Biochemist: Which surface does this minibinder cover on its target, a GFA family protein from Sphingomonas?

The target sequence is: MNGACHCGRVTVRVPGAPAYLNQCNCSVCSKLGALWGYYSRTEVTVDGAPADYVRADIDHPELEFHFCATCGSTTHYSMLDRASDRVAVNMRLIDPDELAGVEVRYGDRRNNPSGARTYYREPTIFGATGAVA

The 66-residue starting binder is: NEYFEEQEDRIYEEAMRRMRPVAERLRAHRRSGSRARRELEAEARQIQREYRQRIRELEREEAAAQ

Modelled complex:
């Protein structure tokens, strides 16, 4: 399963569709408009040289966001803690037809920074019942 | 109330159980706009409508129990 930024300079490859898509509402994610699929570090191949963003408005940022420096497309984020085996890929880089039928979840990091709750709980599958929050 | 939270979880999980075969068929008919795709989309939307109805019924039960 392959995706690319809008200009094609950064590409991503993953083994298949994620278990679910996360539409997170935190202040960064809502501004990005990203749709996250989660993988281990070894499952994700990124080609090209994306630029990076780490939050400077908090004391202990956990995430490094990546984007194409040419077209601005958000490609993925990784954990700053290298021992952590989690990568989130922006699945909007993937042909939407390849994501048909994947469950969509709505993580509520705006009100629940731990990520344990959702701001919207409705049975949603991409390409059939998906709604932009 | 733990009882109503448990019932809400059961309603959600039942809706997702019904949704899974629709999701599988959607992956087999991935081309958007086809008749088969549109019929599966309508099935998925119906499951959502029934879910919403069940949740509204549960909320009325909770209100009546207070």
């Amino acid at each position: 399963m392959n995706g690319a930024c809008h200009c094609g300079r950064v590409t991503v490859r993953v083994p298949g569709a994620p278990a679910y898509l996360n539409q997170c509402n935190c202040s960064v994610c809502s501004k990005l408009g990203a749709l996250w699929g989660y993988y281990s570090r070894t499952e994700v191949t990124v080609d090209g040289a994306p630029a990076d963003y780490v939050r400077a408005d908090i004391d202990h940022p956990e995430l490094e966001f990546h984007f194409c420096a040419t077209c601005g497309s958000t490609t993925h984020y990784s954990m700053l803690d290298r021992a952590s085996d989690r990568v989130a890929v922006n699945m909007r880089l993937i042909d939407p037809d390849e994501l048909a039928g994947v469950e969509v979840r709505y993580g509520d990091r705006r009100n629940n920074p731990s990520g344990a709750r959702t701001y919207y709980r409705e049975p949603t599958i991409f390409g059939a019942t998906g709604a932009v929050a | 109330n733990e009882y109503f939270e448990e019932q809400e979880d059961r309603i959600y999980e039942e809706a997702m159980r019904r949704m899974r075969p629709v999701a599988e068929r959607l992956r087999a008919h991935r081309r958007s706009g086809s008749r088969a795709r549109r019929e599966l989309e309508a099935e998925a939307r119906q499951i959502q409508r029934e879910y919403r109805q069940r949740i509204r019924e549960l909320e009325r039960e909770e209100a009546a129990a207070q």

Structural biologist: Its two helices lie across the target's strand and loop residues from R121 to T129, and a neighbouring stretch from D97 to E103. All structures here are computed, and each effect on binding reflects a calculated interface score rather than an experiment.

Biochemist: The starting design is our reference until a variant beats it. What does Y12->D do?

Structural biologist: The binder's Y12, in helix 1, hydrogen-bonds to target E103 and rests against R121 and P123. The variant is expected to be a much weaker binder and cannot be placed reliably. Aspartate probably gives up the ring's packing while bringing a negative charge near E103.

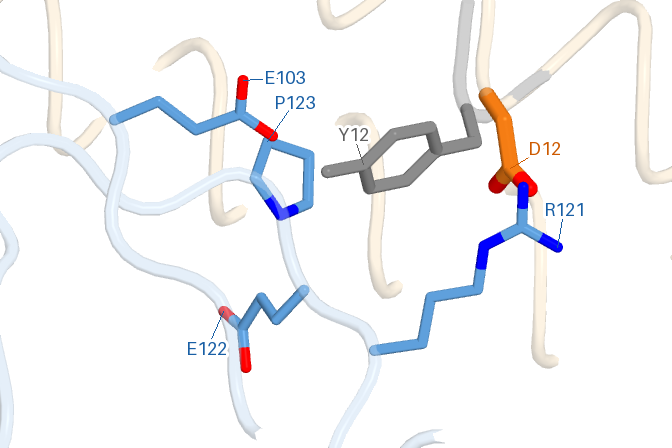
Y12->D laid onto the reference pose, with the old side chain gray, the new one orange, and target E103, R121, E122 and P123 blue. These views use one predicted model apiece and draw its polar contacts as dashes; some don't hold up in repeat predictions, and the text doesn't count them.

Biochemist: What about M19->A/Q48->H?

Structural biologist: M19 in helix 1 touches target P123 and I125. Q48 in helix 2 meets target E122 and T129 and hydrogen-bonds to the P123 backbone. The pair is far inferior by the score, with no dependable pose. Lost nonpolar bulk or altered hydrogen bonding could each be responsible.

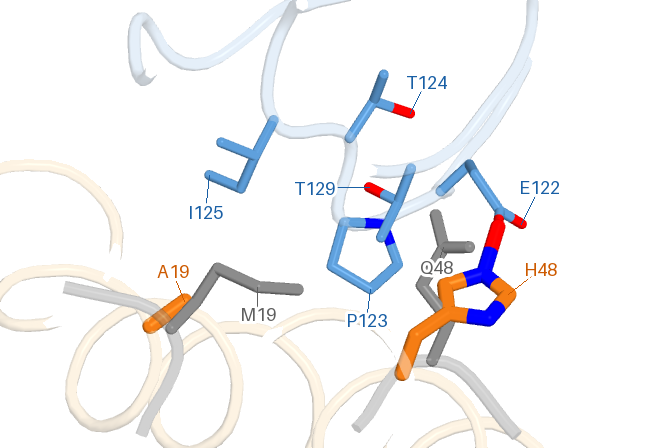
M19->A/Q48->H with target E122 through I125 and T129.

Biochemist: And E41->D/Y51->L, both in helix 2?

Structural biologist: E41 lies against target A128, while Y51 covers P123 and hydrogen-bonds to the R121 backbone. The modelled interface deteriorates sharply, leaving the binder's position uncertain. Leucine's side chain cannot make that bond, but the effects of the two changes are not separated.

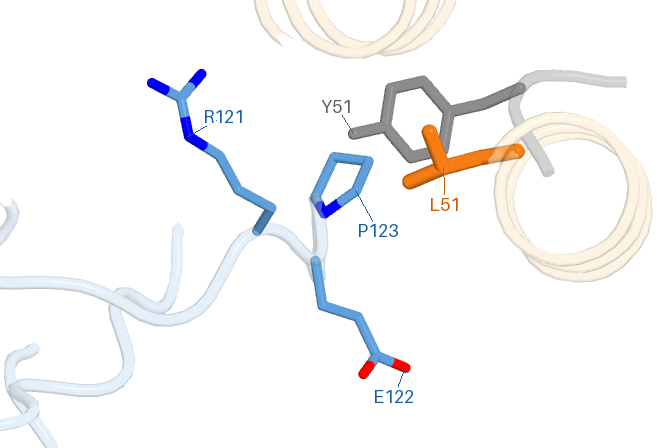
Y51->L beside target R121, E122 and P123.

Biochemist: How does A15->N/Y51->F fare?

Structural biologist: A15 in helix 1 touches target P123, as Y51 does. A much weaker binder is expected, and no trustworthy pose emerges. Asparagine may crowd the proline, or phenylalanine's lack of a hydroxyl may matter.

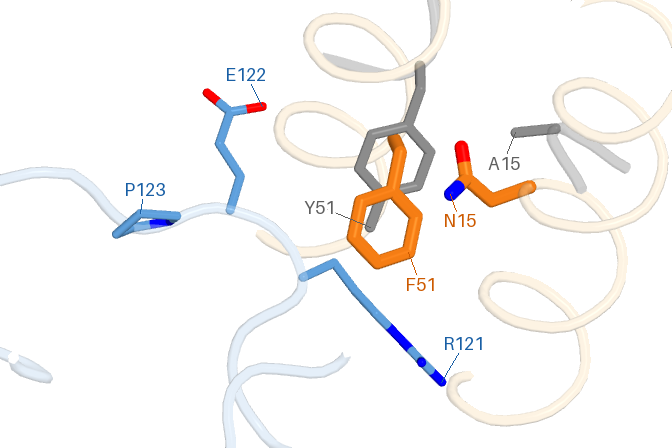
A15->N/Y51->F around target R121, E122 and P123.

Biochemist: What happens with R30->V?

Structural biologist: R30, in the loop between the binder's helices, leans on target D97. The modelled interface improves greatly, and this becomes the reference. Valine touches both D97 and A100, although binder R37 loses its hydrogen bond to the target's G127 backbone. A compact nonpolar side chain seems to fit beside A100 better than a long, charged one.

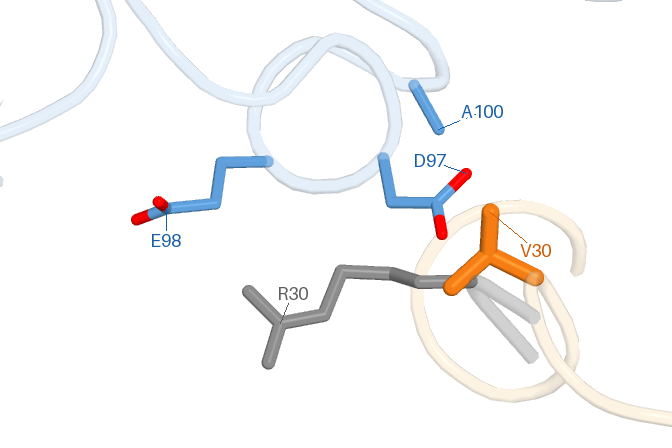
R30->V near target D97, E98 and A100.

Biochemist: With V30 carried forward, what does Y12->D/Y51->F give?

Structural biologist: Both tyrosines flank target P123, with Y12 bonding to E103 and Y51 to the R121 backbone. By the score it is far inferior, and its placement is unresolved. Y12->D was damaging alone, so this says little about phenylalanine.

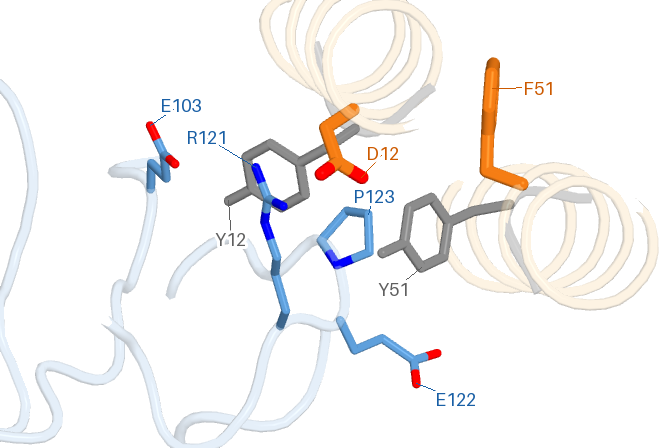
Y12->D/Y51->F laid onto the reference pose, with target E103 and R121 through P123.

Biochemist: And E8->Y/R52->T?

Structural biologist: E8 in helix 1 only grazes target R121, whereas R52 in helix 2 lies along E122 and forms a salt bridge with it. This is expected to be a far weaker binder. Neither new residue keeps a consistent target contact. The lost charge pair is the likelier cause, though it is not isolated.

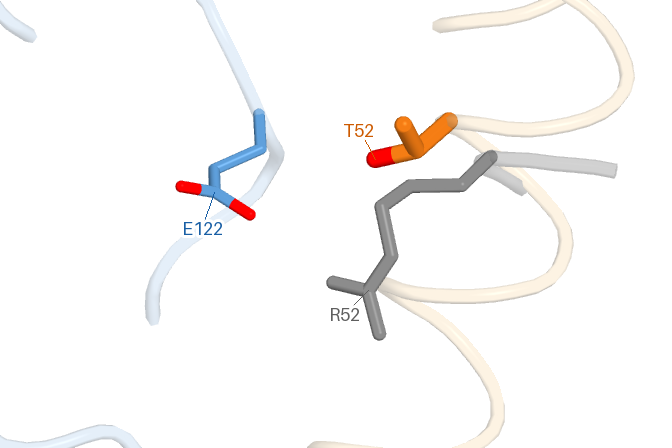
R52->T with target E122.

Biochemist: What does Y51->Q do alone?

Structural biologist: It replaces the tyrosine that covers target P123 and bonds to the R121 backbone. The modelled interface deteriorates greatly. Yet glutamine keeps both contacts. Elsewhere, binder V30 loses target A100, while binder Y12 and Q48 gain packing against E122 and P123, respectively. These contacts don't readily explain so large a drop; perhaps the broad, rigid ring supplies something a flexible amide cannot.

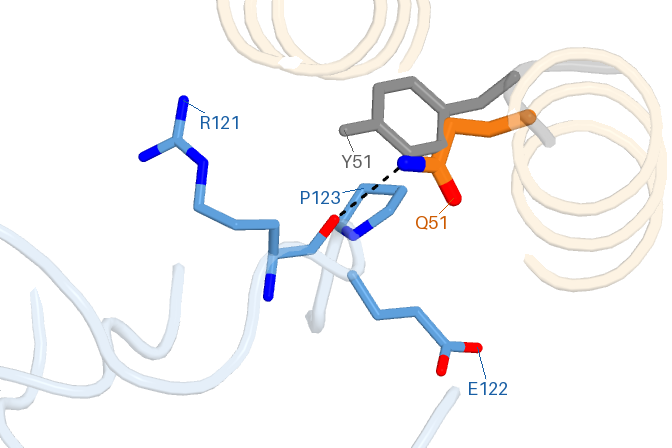
Y51->Q beside target R121, E122 and P123.

Biochemist: How about R17->Q?

Structural biologist: R17 in helix 1 has no lasting contact with the target. The variant is about level by the score, so the reference stays. Glutamine makes no lasting contact either, which probably explains the tolerance.

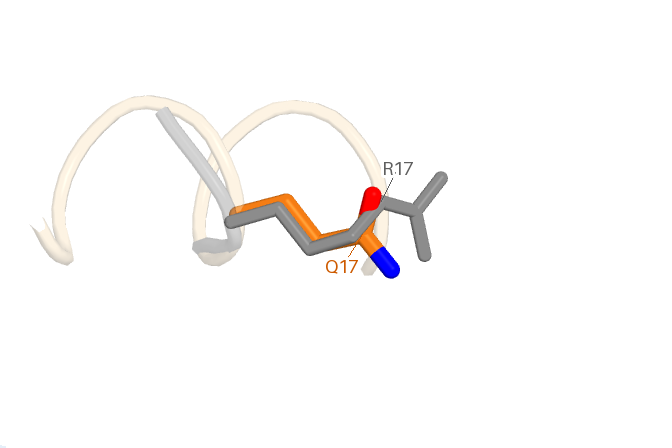
R17->Q, with no target residue near enough to draw.

Biochemist: What comes of D9->S/A44->M?

Structural biologist: D9 in helix 1 forms a salt bridge with target R121, and A44 in helix 2 brushes I125, A128 and T129. The variant is far inferior by the score and has no reliable pose. Serine removes the charge and methionine may overfill a small space; either could contribute.

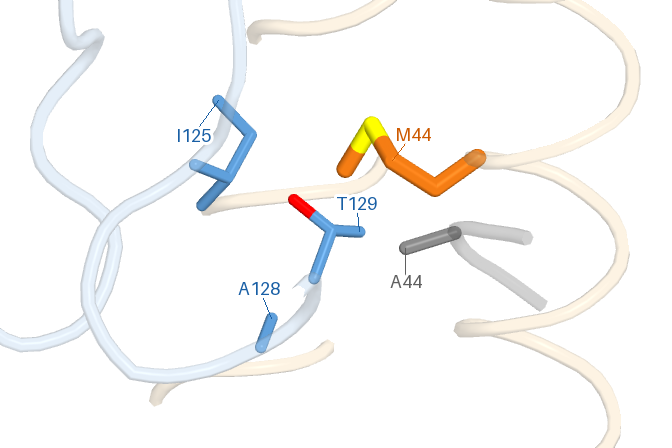
A44->M among target I125, A128 and T129.

Biochemist: And R27->M/A44->Q?

Structural biologist: In this reference, R27 in helix 1 rests on target A100, and A44 has its light contacts around I125. A weaker binder is expected. M27 touches target G101, and Q44 hydrogen-bonds to the I125 backbone. Other contacts shift: binder D9 and Y12 leave target R121 for R117 and Y119, respectively, M19 loses P123, and Q48 bonds to T124. The new bonds may come at the cost of the original fit.

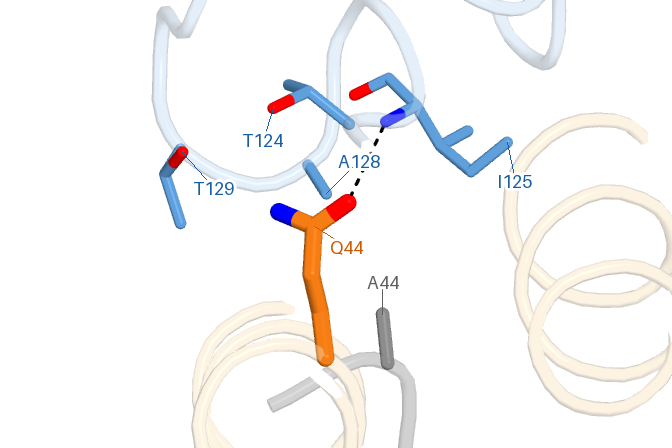
A44->Q with target T124, I125, A128 and T129.

Biochemist: What about D9->E/R27->E?

Structural biologist: D9 pairs with target R121, and R27 touches A100. Here the modelled interface deteriorates severely. E9 loses the salt bridge despite keeping its charge, and E27 scarcely reaches A100. Binder Y51 also loses its bond to the R121 backbone, though R37 regains its bond to G127. Side-chain length may matter at position 9, but the charge reversal at 27 could also be costly.

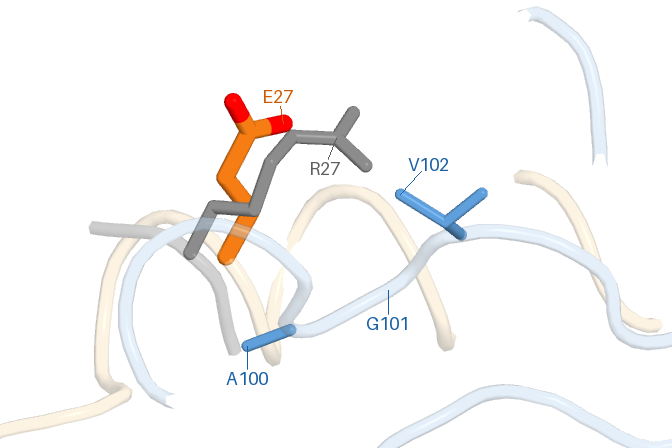
R27->E near target A100, G101 and V102.

Biochemist: How does L26->M/R27->K compare?

Structural biologist: Both helix 1 residues sit against target A100. The pair is inferior by the score. M26 spreads over target A100, G101, G127 and A128, but K27 only skims the surface and binder V30 loses A100. Methionine's wider reach apparently fails to make up for its neighbours' looser packing.

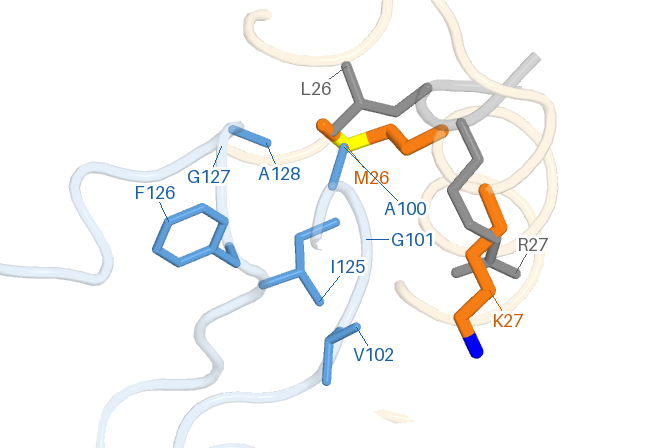
L26->M/R27->K with target A100 through V102 and I125 through A128.

Biochemist: What does S32->G/E41->D do?

Structural biologist: S32, in the binder's loop, has no persistent target contact, and E41 touches target A128. This is expected to be a stronger binder and becomes the reference. D41 hydrogen-bonds to the target's T129 backbone. The shorter acid may suit that bond, or glycine may relax the loop. The result also hints that Y51->L was the main liability when paired with E41->D earlier.

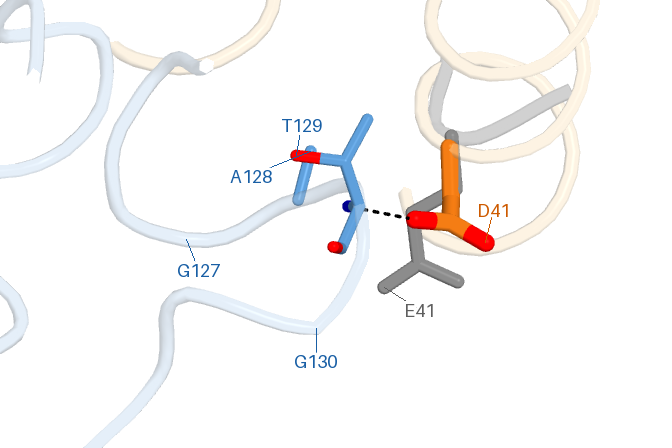
E41->D beside target G127 through G130.

Biochemist: With G32 and D41 kept, what about D9->T/Y51->W?

Structural biologist: D9 still pairs with target R121, while Y51 bonds to that residue's backbone and covers P123. The modelled interface deteriorates. T9 has no stable contact, W51 meets E122 and P123 without the hydrogen bond, and binder M19 loses P123. A larger ring seemingly cannot compensate for the missing polar links to R121.

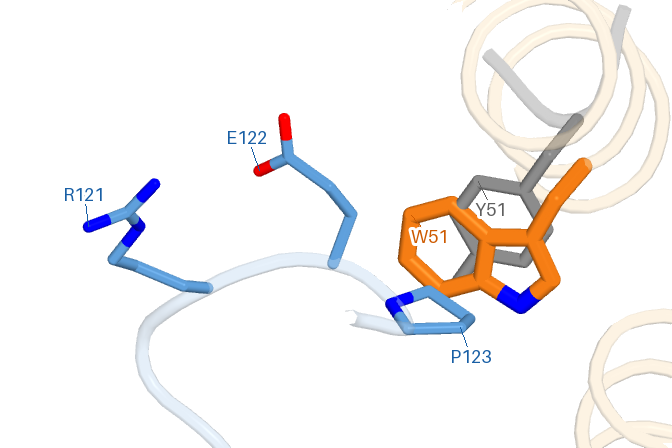
Y51->W against target R121, E122 and P123.

Biochemist: And H29->N/R37->L?

Structural biologist: Neither H29 in helix 1 nor R37 in helix 2 steadily touches the target in this reference. The variant is superior by the score, and both changes are carried forward. The new residues make no steady contact either. Elsewhere, binder V22 gains target I125, L26 loses A100, and Q48 trades packing against E122 for a hydrogen bond to it. The benefit is presumably indirect, and the contacts don't settle its cause.

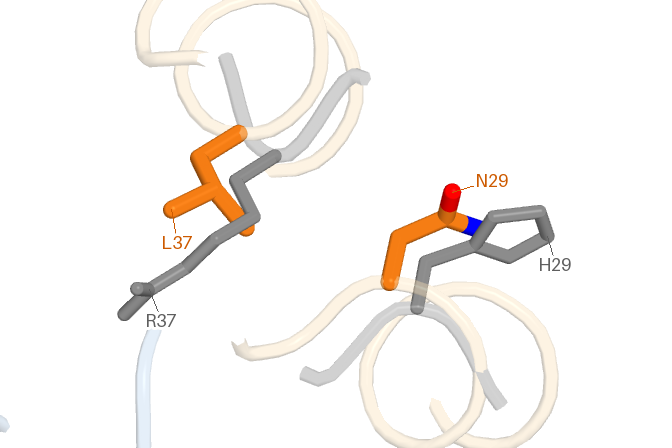
H29->N/R37->L, with no target residue close enough to show.

Biochemist: What happens with Q48->S?

Structural biologist: Binder Q48 now hydrogen-bonds to target E122 and the P123 backbone, and touches T129. The variant is expected to be a much weaker binder. Serine keeps only the backbone bond, and binder R45 also loses T129, although L26 gains A100 and A128. Glutamine's length probably lets it span a gap that serine cannot.

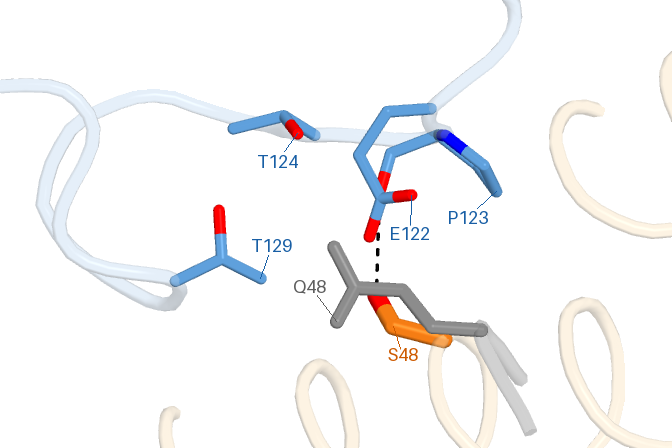
Q48->S with target E122, P123, T124 and T129.

Biochemist: Which design is best overall?

Structural biologist: The one carrying H29->N/R30->V/S32->G/R37->L/E41->D, which is far superior to the start by the score and has a confidently predicted interface.

Its sequence is: NEYFEEQEDRIYEEAMRRMRPVAERLRANVRGGSRALRELDAEARQIQREYRQRIRELEREEAAAQ

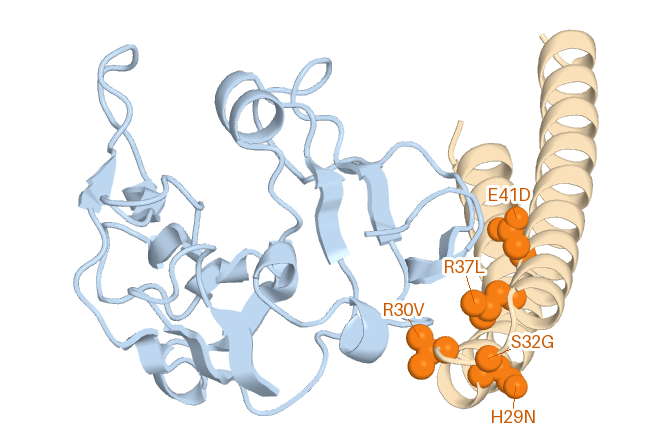
The final complex, with the target pale blue, the binder pale orange, and side chains that differ from the start as orange spheres.

Biochemist: So what does this target want from a binder?

Structural biologist: The predictions favor nonpolar cover over target P123 and I125, supplied by binder A15, M16, M19, V22 and A23, with tyrosines at 12 and 51 that both pack and hydrogen-bond. Around that core, they favor a long polar amide at 48, and D9 and R52 opposite the target's charged R121 and E122, although those two are only changed in pairs. At the binder's loop, the clearest gain is a compact valine at 30 against target D97 and A100, with R31 forming a salt bridge to D97 in the final model. Aspartate at 41 appears to suit the target's T129 backbone, but shares its credit with G32.

The predictions argue against an acid at 12, glutamine at 51 and serine at 48, and less certainly against enlarging A44 or replacing R27. Keeping or adding a contact is not enough in these models when the surrounding fit suffers.